Engineer: The target is a site-specific integrase from Paraburkholderia mimosarum, possibly one domain of it: MNNSLLARPAEFAALVQRFFTERLMQQQAASPRTVAAYRDAFRLLLGYAEEQCRKSAAQLTLLDIDADLIVGFLAYLEVERHNSVRSRNARLAAIRGFAQYMASQCPPALFIAQRILAIPMKRADKPMLGKVCKSPSVEVWLSYPGRTRTKGVPR

The starting design is a 63-residue minibinder: MSIEEKKEVEVLIEALLPNPDEFLDVIDEAIERFEKEKKSGKPKKSLLEAFAEVLLEIARERA

Predicted starting complex, target first:
């Protein structure tokens, strides 16, 4: 990409601002709980990006916030912050929402957004919590603890 | 909020909160106010309206 817009901190900041106000608060009418969760995810992301890029948050650009940075951030969440897979996936969901918004609002950043959207959610290996299918039916409320597939739906 | 009010909010955000960390701090305050009003049982403003109120206070303080 050769568009100078991608290197402008003001463009990154504007997209973050509009993501919260226009997309989350206005268009989706997201609950305060959802907005707070996304705010937390972005606060952590900005702190991680500052360290990795050696920039203040005010200097970060769309070129800094790419899929490679996000993959490293997710690993940091699990390894250093001890996030559960569920928490890691929740923070990735916030970032995916932003990437979708970026793709819709900033065509020069489409490639960046698409690579972020390709980052998969992890399967959460969840034990049964007292409710199970009574037979090996096609319906399963929870996955068995993983040893073959991470998710079982055979029943 | 009207289309005109939303555009005014966007202009103020760009002028007052160019730093993403400061923007998130205003989000924090907006959520806090929204939750207080919810608990009090008063007719609620939207979260966006609470955000706009915090933003306008900042604008007045810096005027």

Where do they meet?

Analyst: On a mostly helical site. The binder's second helix crosses target F20, R39 and R43, its first meets target Q17, and its third covers target T21 and M25. All structures and binding outcomes here are computed, not measured.

Engineer: Would swapping the binder's K to R at position 7 and P to L at position 20 disrupt binding?

Analyst: No, predicted binding looks undisturbed. Position 7 has no lasting contact either way. Binder L20 reaches target F12, V16 and L46, but neighboring contacts are lost. The start remains the running best.

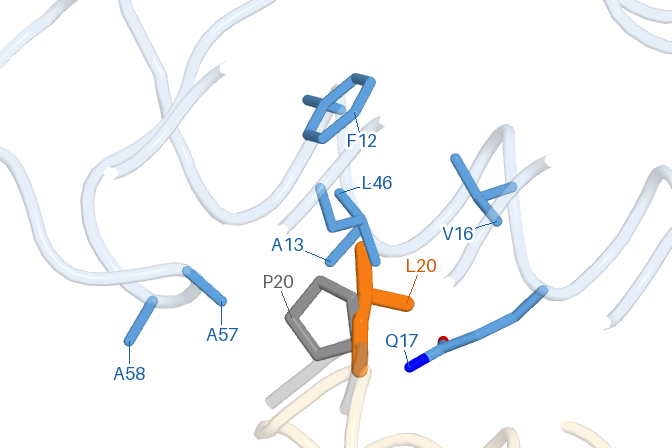
P to L at position 20 near target F12, V16 and L46, with the old side chain gray, the new orange and target residues blue. Only one of the repeated predictions is pictured each time, with dashes for its possible hydrogen bonds; the text goes by what most predictions agree on, which may be fewer bonds.

Engineer: Should I expect N to I at position 19 and L to W at position 47 to leave binding intact, or change it?

Analyst: Expect a change, much for the worse. Binder I19 only grazes target A58, W47 keeps target M25 but loses V35, and the binder shifts. Tryptophan may be too bulky, though neither swap is isolated.

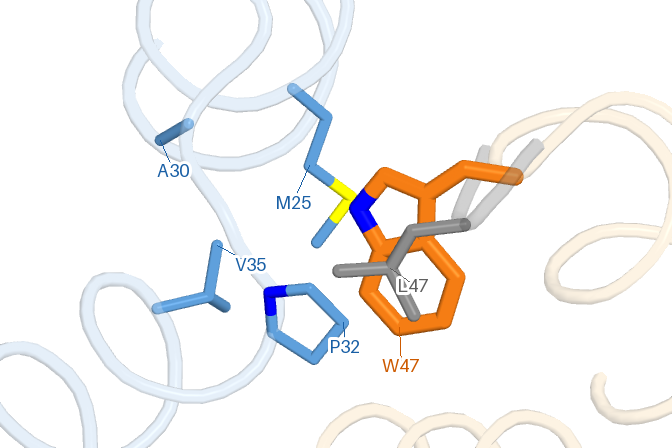
L to W at position 47, near target M25 and V35.

Engineer: With F to Y at position 23, D to P at 25, D to E at 28 and F to P at 51, does it bind more tightly than the running best?

Analyst: No, far less tightly in the prediction, with no reliable placement. Binder D25 had paired with target R43, and F51 touched target T21. Prolines there could also break both helices.

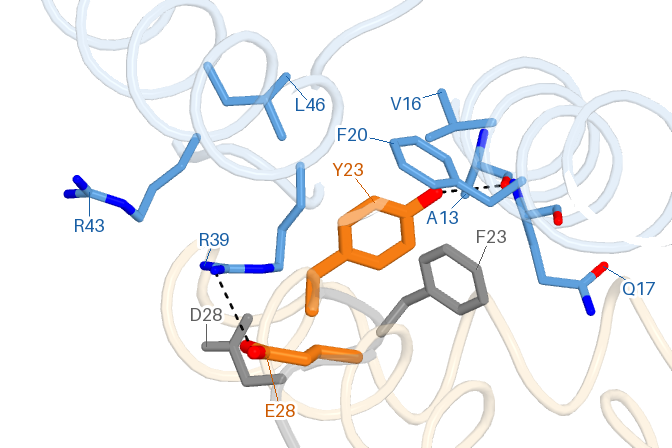
F to Y at position 23 and D to E at 28, near target F20, R39 and R43.

Engineer: Choose beneficial, detrimental or neutral for L to E at position 17, F to Y at 23 and 34, and L to R at 47.

Analyst: Predicted strongly detrimental, with no convincing docking. Binder R47 puts charge where leucine met the target's nonpolar M25 and V35, one possible cause among several.

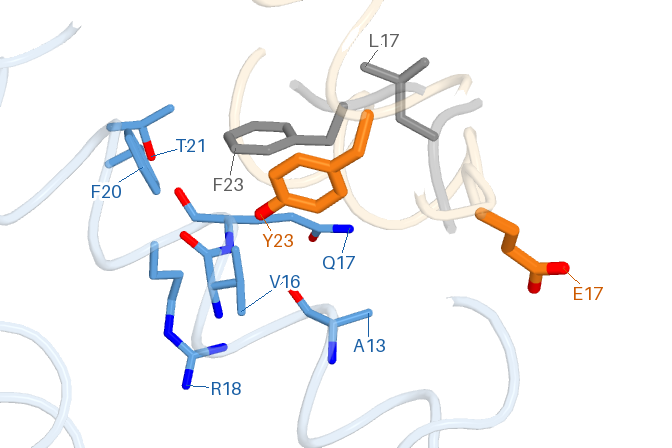
F to Y at position 23 and L to E at 17, overlaid on the earlier pose near target Q17 and F20.

Engineer: Would P to N at position 18 and F to Y at 23 be worth keeping?

Analyst: No, predicted binding declines sharply, and placement is again uncertain. Binder P18 hardly met the target, whereas F23 nestled against target V16, Q17, F20 and T21. Every step with Y23 has fared badly, suggesting its hydroxyl is hard to bury.

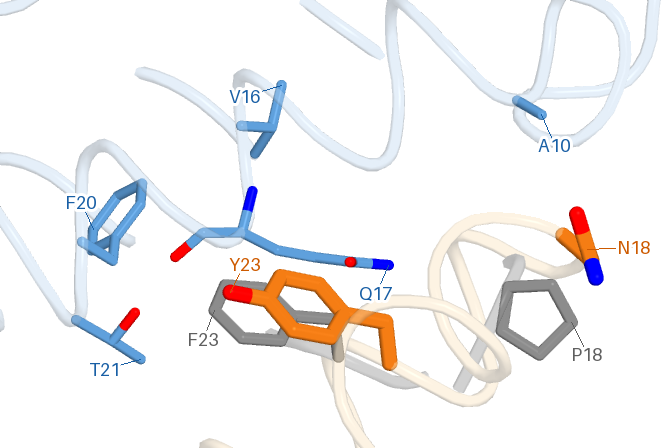
F to Y at position 23 and P to N at 18, overlaid on the earlier pose near target V16 and F20.

Engineer: Would L to I at position 24 and E to Y at 35 disrupt binding?

Analyst: Yes, modelled binding weakens. Binder Y35 rests on target P32, but I24 loses target F42. Isoleucine branches nearer the backbone and may lack leucine's reach.

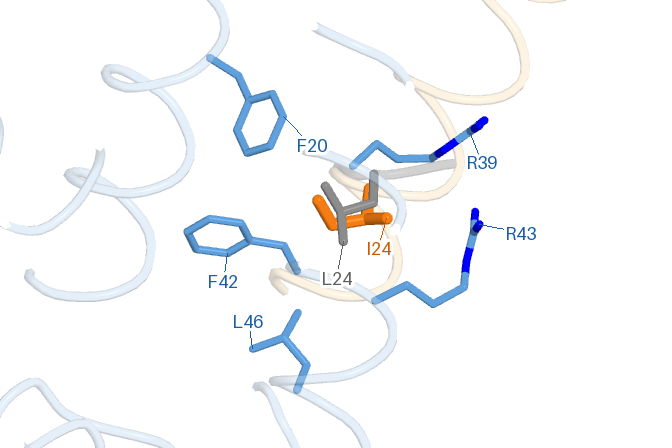
L to I at position 24, near target F20 and F42.

Engineer: Should I expect a change from I to M at position 13, L to E at 17, P to E at 18 and D to E at 28?

Analyst: Expect binding to stay intact. The backbone hydrogen bond to target Q17 passes from binder position 17 to 13. Binder E28 bridges to target R39 but not R43, so that second salt bridge seems dispensable.

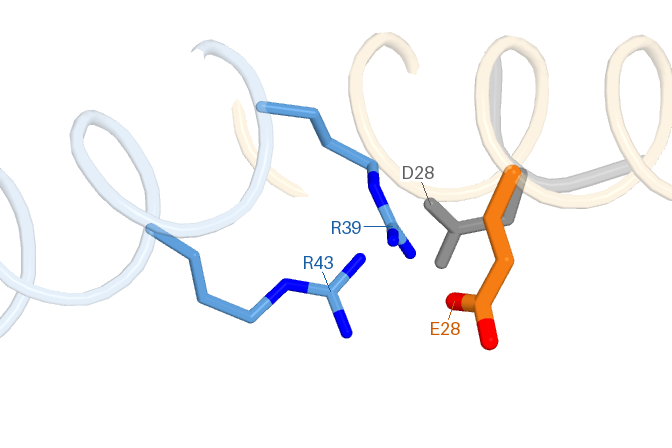
D to E at position 28, near target R39 and R43.

Engineer: With I to V at position 31 and P to S at 43, does it bind more tightly?

Analyst: No, about as tightly by prediction. The shorter binder V31 only brushes target V35 and A36, apparently at little cost. Binder position 43 stays off the interface.

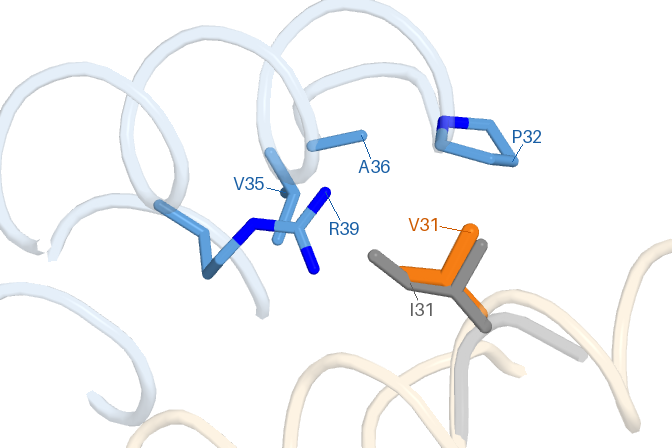
I to V at position 31, near target V35 and A36.

Engineer: Choose a label for F to V at position 23 and L to A at 24.

Analyst: Detrimental, with a large predicted loss. Both binder residues lose target F20, while V23 also loses target V16 and T21, and A24 target F42. Smaller side chains probably leave the hydrophobic center underfilled.

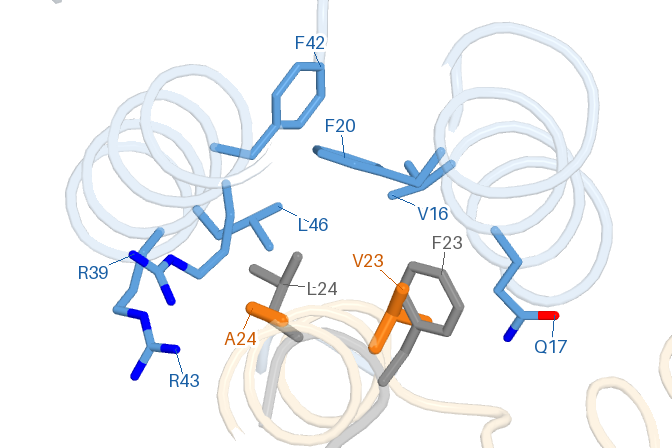
L to A at position 24 and F to V at 23, near target F20 and F42.

Engineer: Would P to L at position 20, D to F at 21, D to E at 28 and I to V at 31 be worth keeping?

Analyst: Yes, predicted binding improves, and all four enter the running best. Binder D21 sat near target E50, acid beside acid. F21 removes that likely repulsion and lies against target R43, L46, E50 and A57, while binder L20 covers target F12 and V16. The other three swaps appeared in neutral steps, which points to F21, though they may act together.

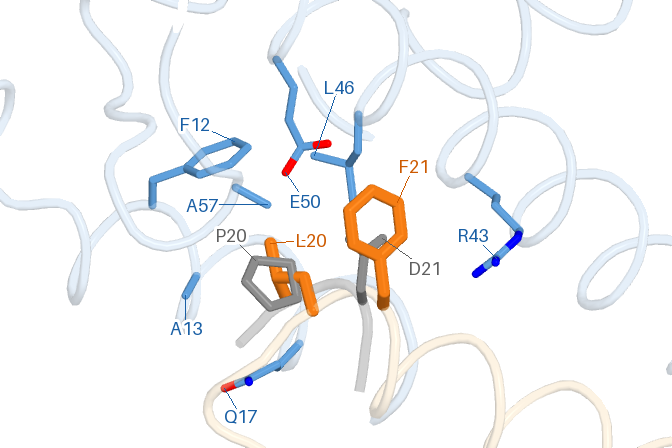
P to L at position 20 and D to F at 21, near target F12, L46 and E50.

Engineer: Would I to M at position 13, E to D at 28, V to E at 31 and E to R at 35 disrupt binding?

Analyst: No, computed binding looks undisturbed, so the running best stands. Binder D28 and E31 add salt bridges to target R43 and R39 respectively, but binder D25 loses its own and R35 leaves target P32. These may cancel.

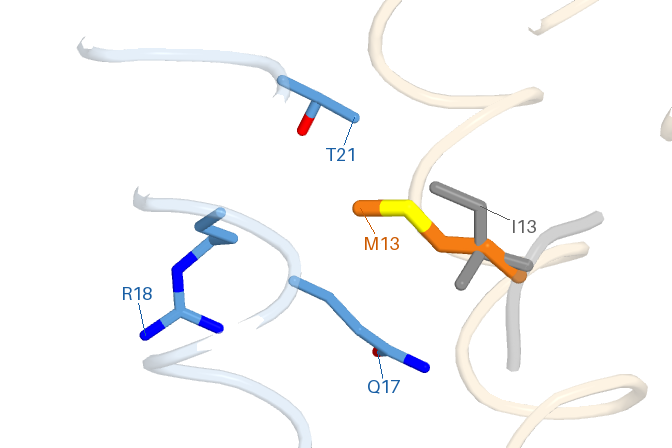
I to M at position 13, near target Q17, R18 and T21.

Engineer: Should I expect P to G at position 18, F to W at 23, V to A at 26 and E to A at 61 to leave binding intact?

Analyst: Expect a change for the worse. Binder W23 keeps phenylalanine's partners and the alanines make no lasting contact, though I13 loses target Q17. Contacts explain little here; ring bulk or a looser loop may contribute.

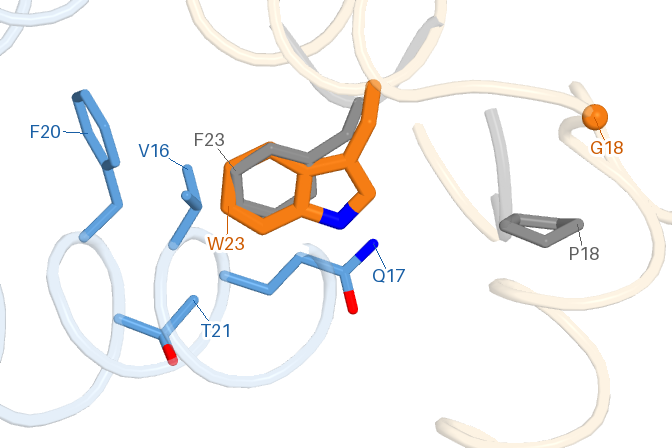
F to W at position 23 and P to G at 18, near target Q17 and F20.

Engineer: With F to R at position 23 and D to W at 25, does it bind more tightly?

Analyst: No, far less tightly as modelled. Binder R23 loses target F20 and T21, and W25 forfeits the salt bridge to target R39. Charge probably suits the hydrophobic center poorly.

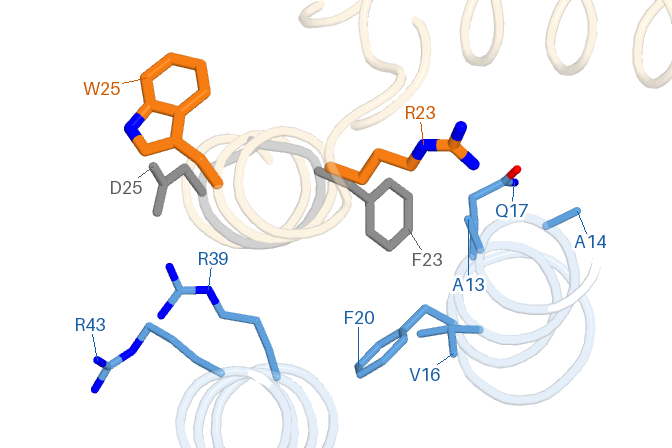
F to R at position 23 and D to W at 25, near target F20 and R39.

Engineer: Choose a label for L to R at position 17 and A to G at 30.

Analyst: Predicted beneficial, so both join the running best. Binder L17 offered a backbone hydrogen bond to target Q17. R17 also hydrogen-bonds there and lies across target A13 and A14, despite the target's positive R18 nearby. Binder G30 has no lasting contact, making arginine the likelier contributor, though it is not isolated.

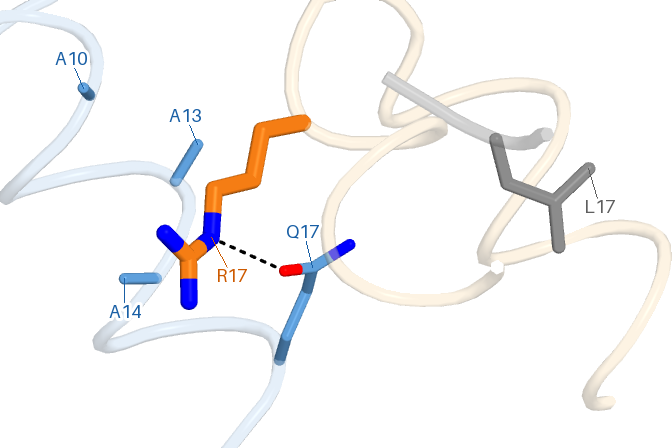
L to R at position 17 near target A13, A14 and Q17, with the old binder overlaid on the new pose.

Engineer: Would L to N at positions 16 and 48, L to V at 20 and L to Y at 24 be worth keeping?

Analyst: No, predicted binding declines steeply, with no dependable pose. Binder L20, L24 and L48 had covered target F12, F42 and M25 respectively. Smaller or more polar replacements plausibly spoil that fit.

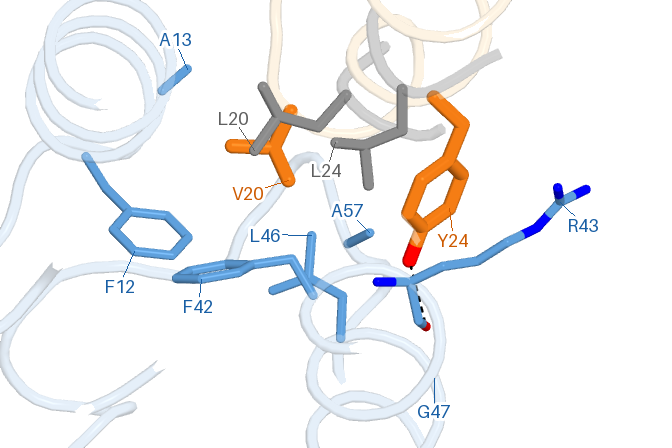
L to Y at position 24 and L to V at 20, near target F12, F42 and L46.

Engineer: Would I to V at position 27 and F to Y at 34 disrupt binding?

Analyst: No, modelled binding looks undisturbed, and neither is adopted. Binder V27 still meets target F20, M25 and R39, and Y34 still rests on target P32.

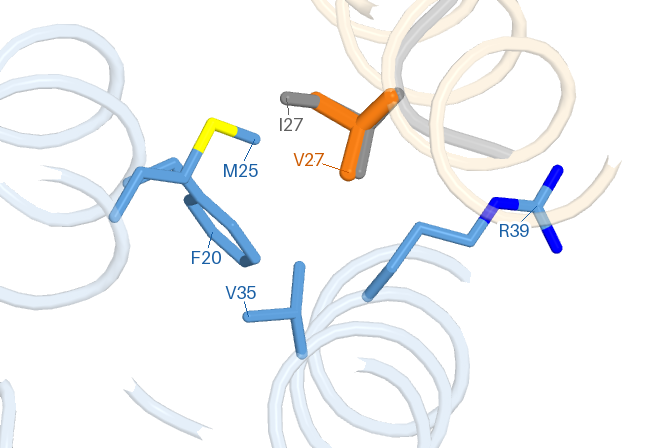
I to V at position 27, near target F20, M25 and R39.

Engineer: Which design comes out best overall?

Analyst: The one carrying R17, L20, F21, E28, G30 and V31, with a confidently modelled interface and better predicted binding than the start: MSIEEKKEVEVLIEALRPNLFEFLDVIEEGVERFEKEKKSGKPKKSLLEAFAEVLLEIARERA

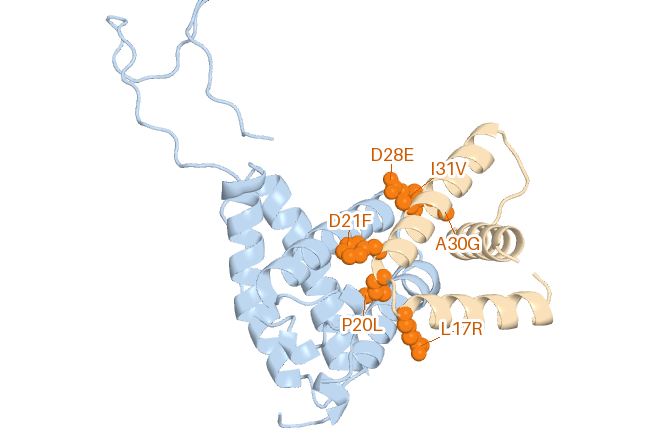
The final complex, with the target pale blue, the binder pale orange and changed side chains as orange spheres.

Engineer: What does this target want from a binder?

Analyst: The predictions favor a hydrophobic center, with binder F23 and L24 against target F20, extended by binder L20 and F21 toward target L46. They favor nonpolar binder residues at 27, 47, 48 and 51 around target M25, acids at 25 and 28 facing target R39, and arginine at 17 beside target Q17. Binder positions 13, 31 and 34 look more forgiving.

Although the swaps came in groups, the predictions argue against resizing binder positions 23 and 24 or making them polar, against bulk or charge at 47, against an acid beside target E50, and against prolines in mid-helix.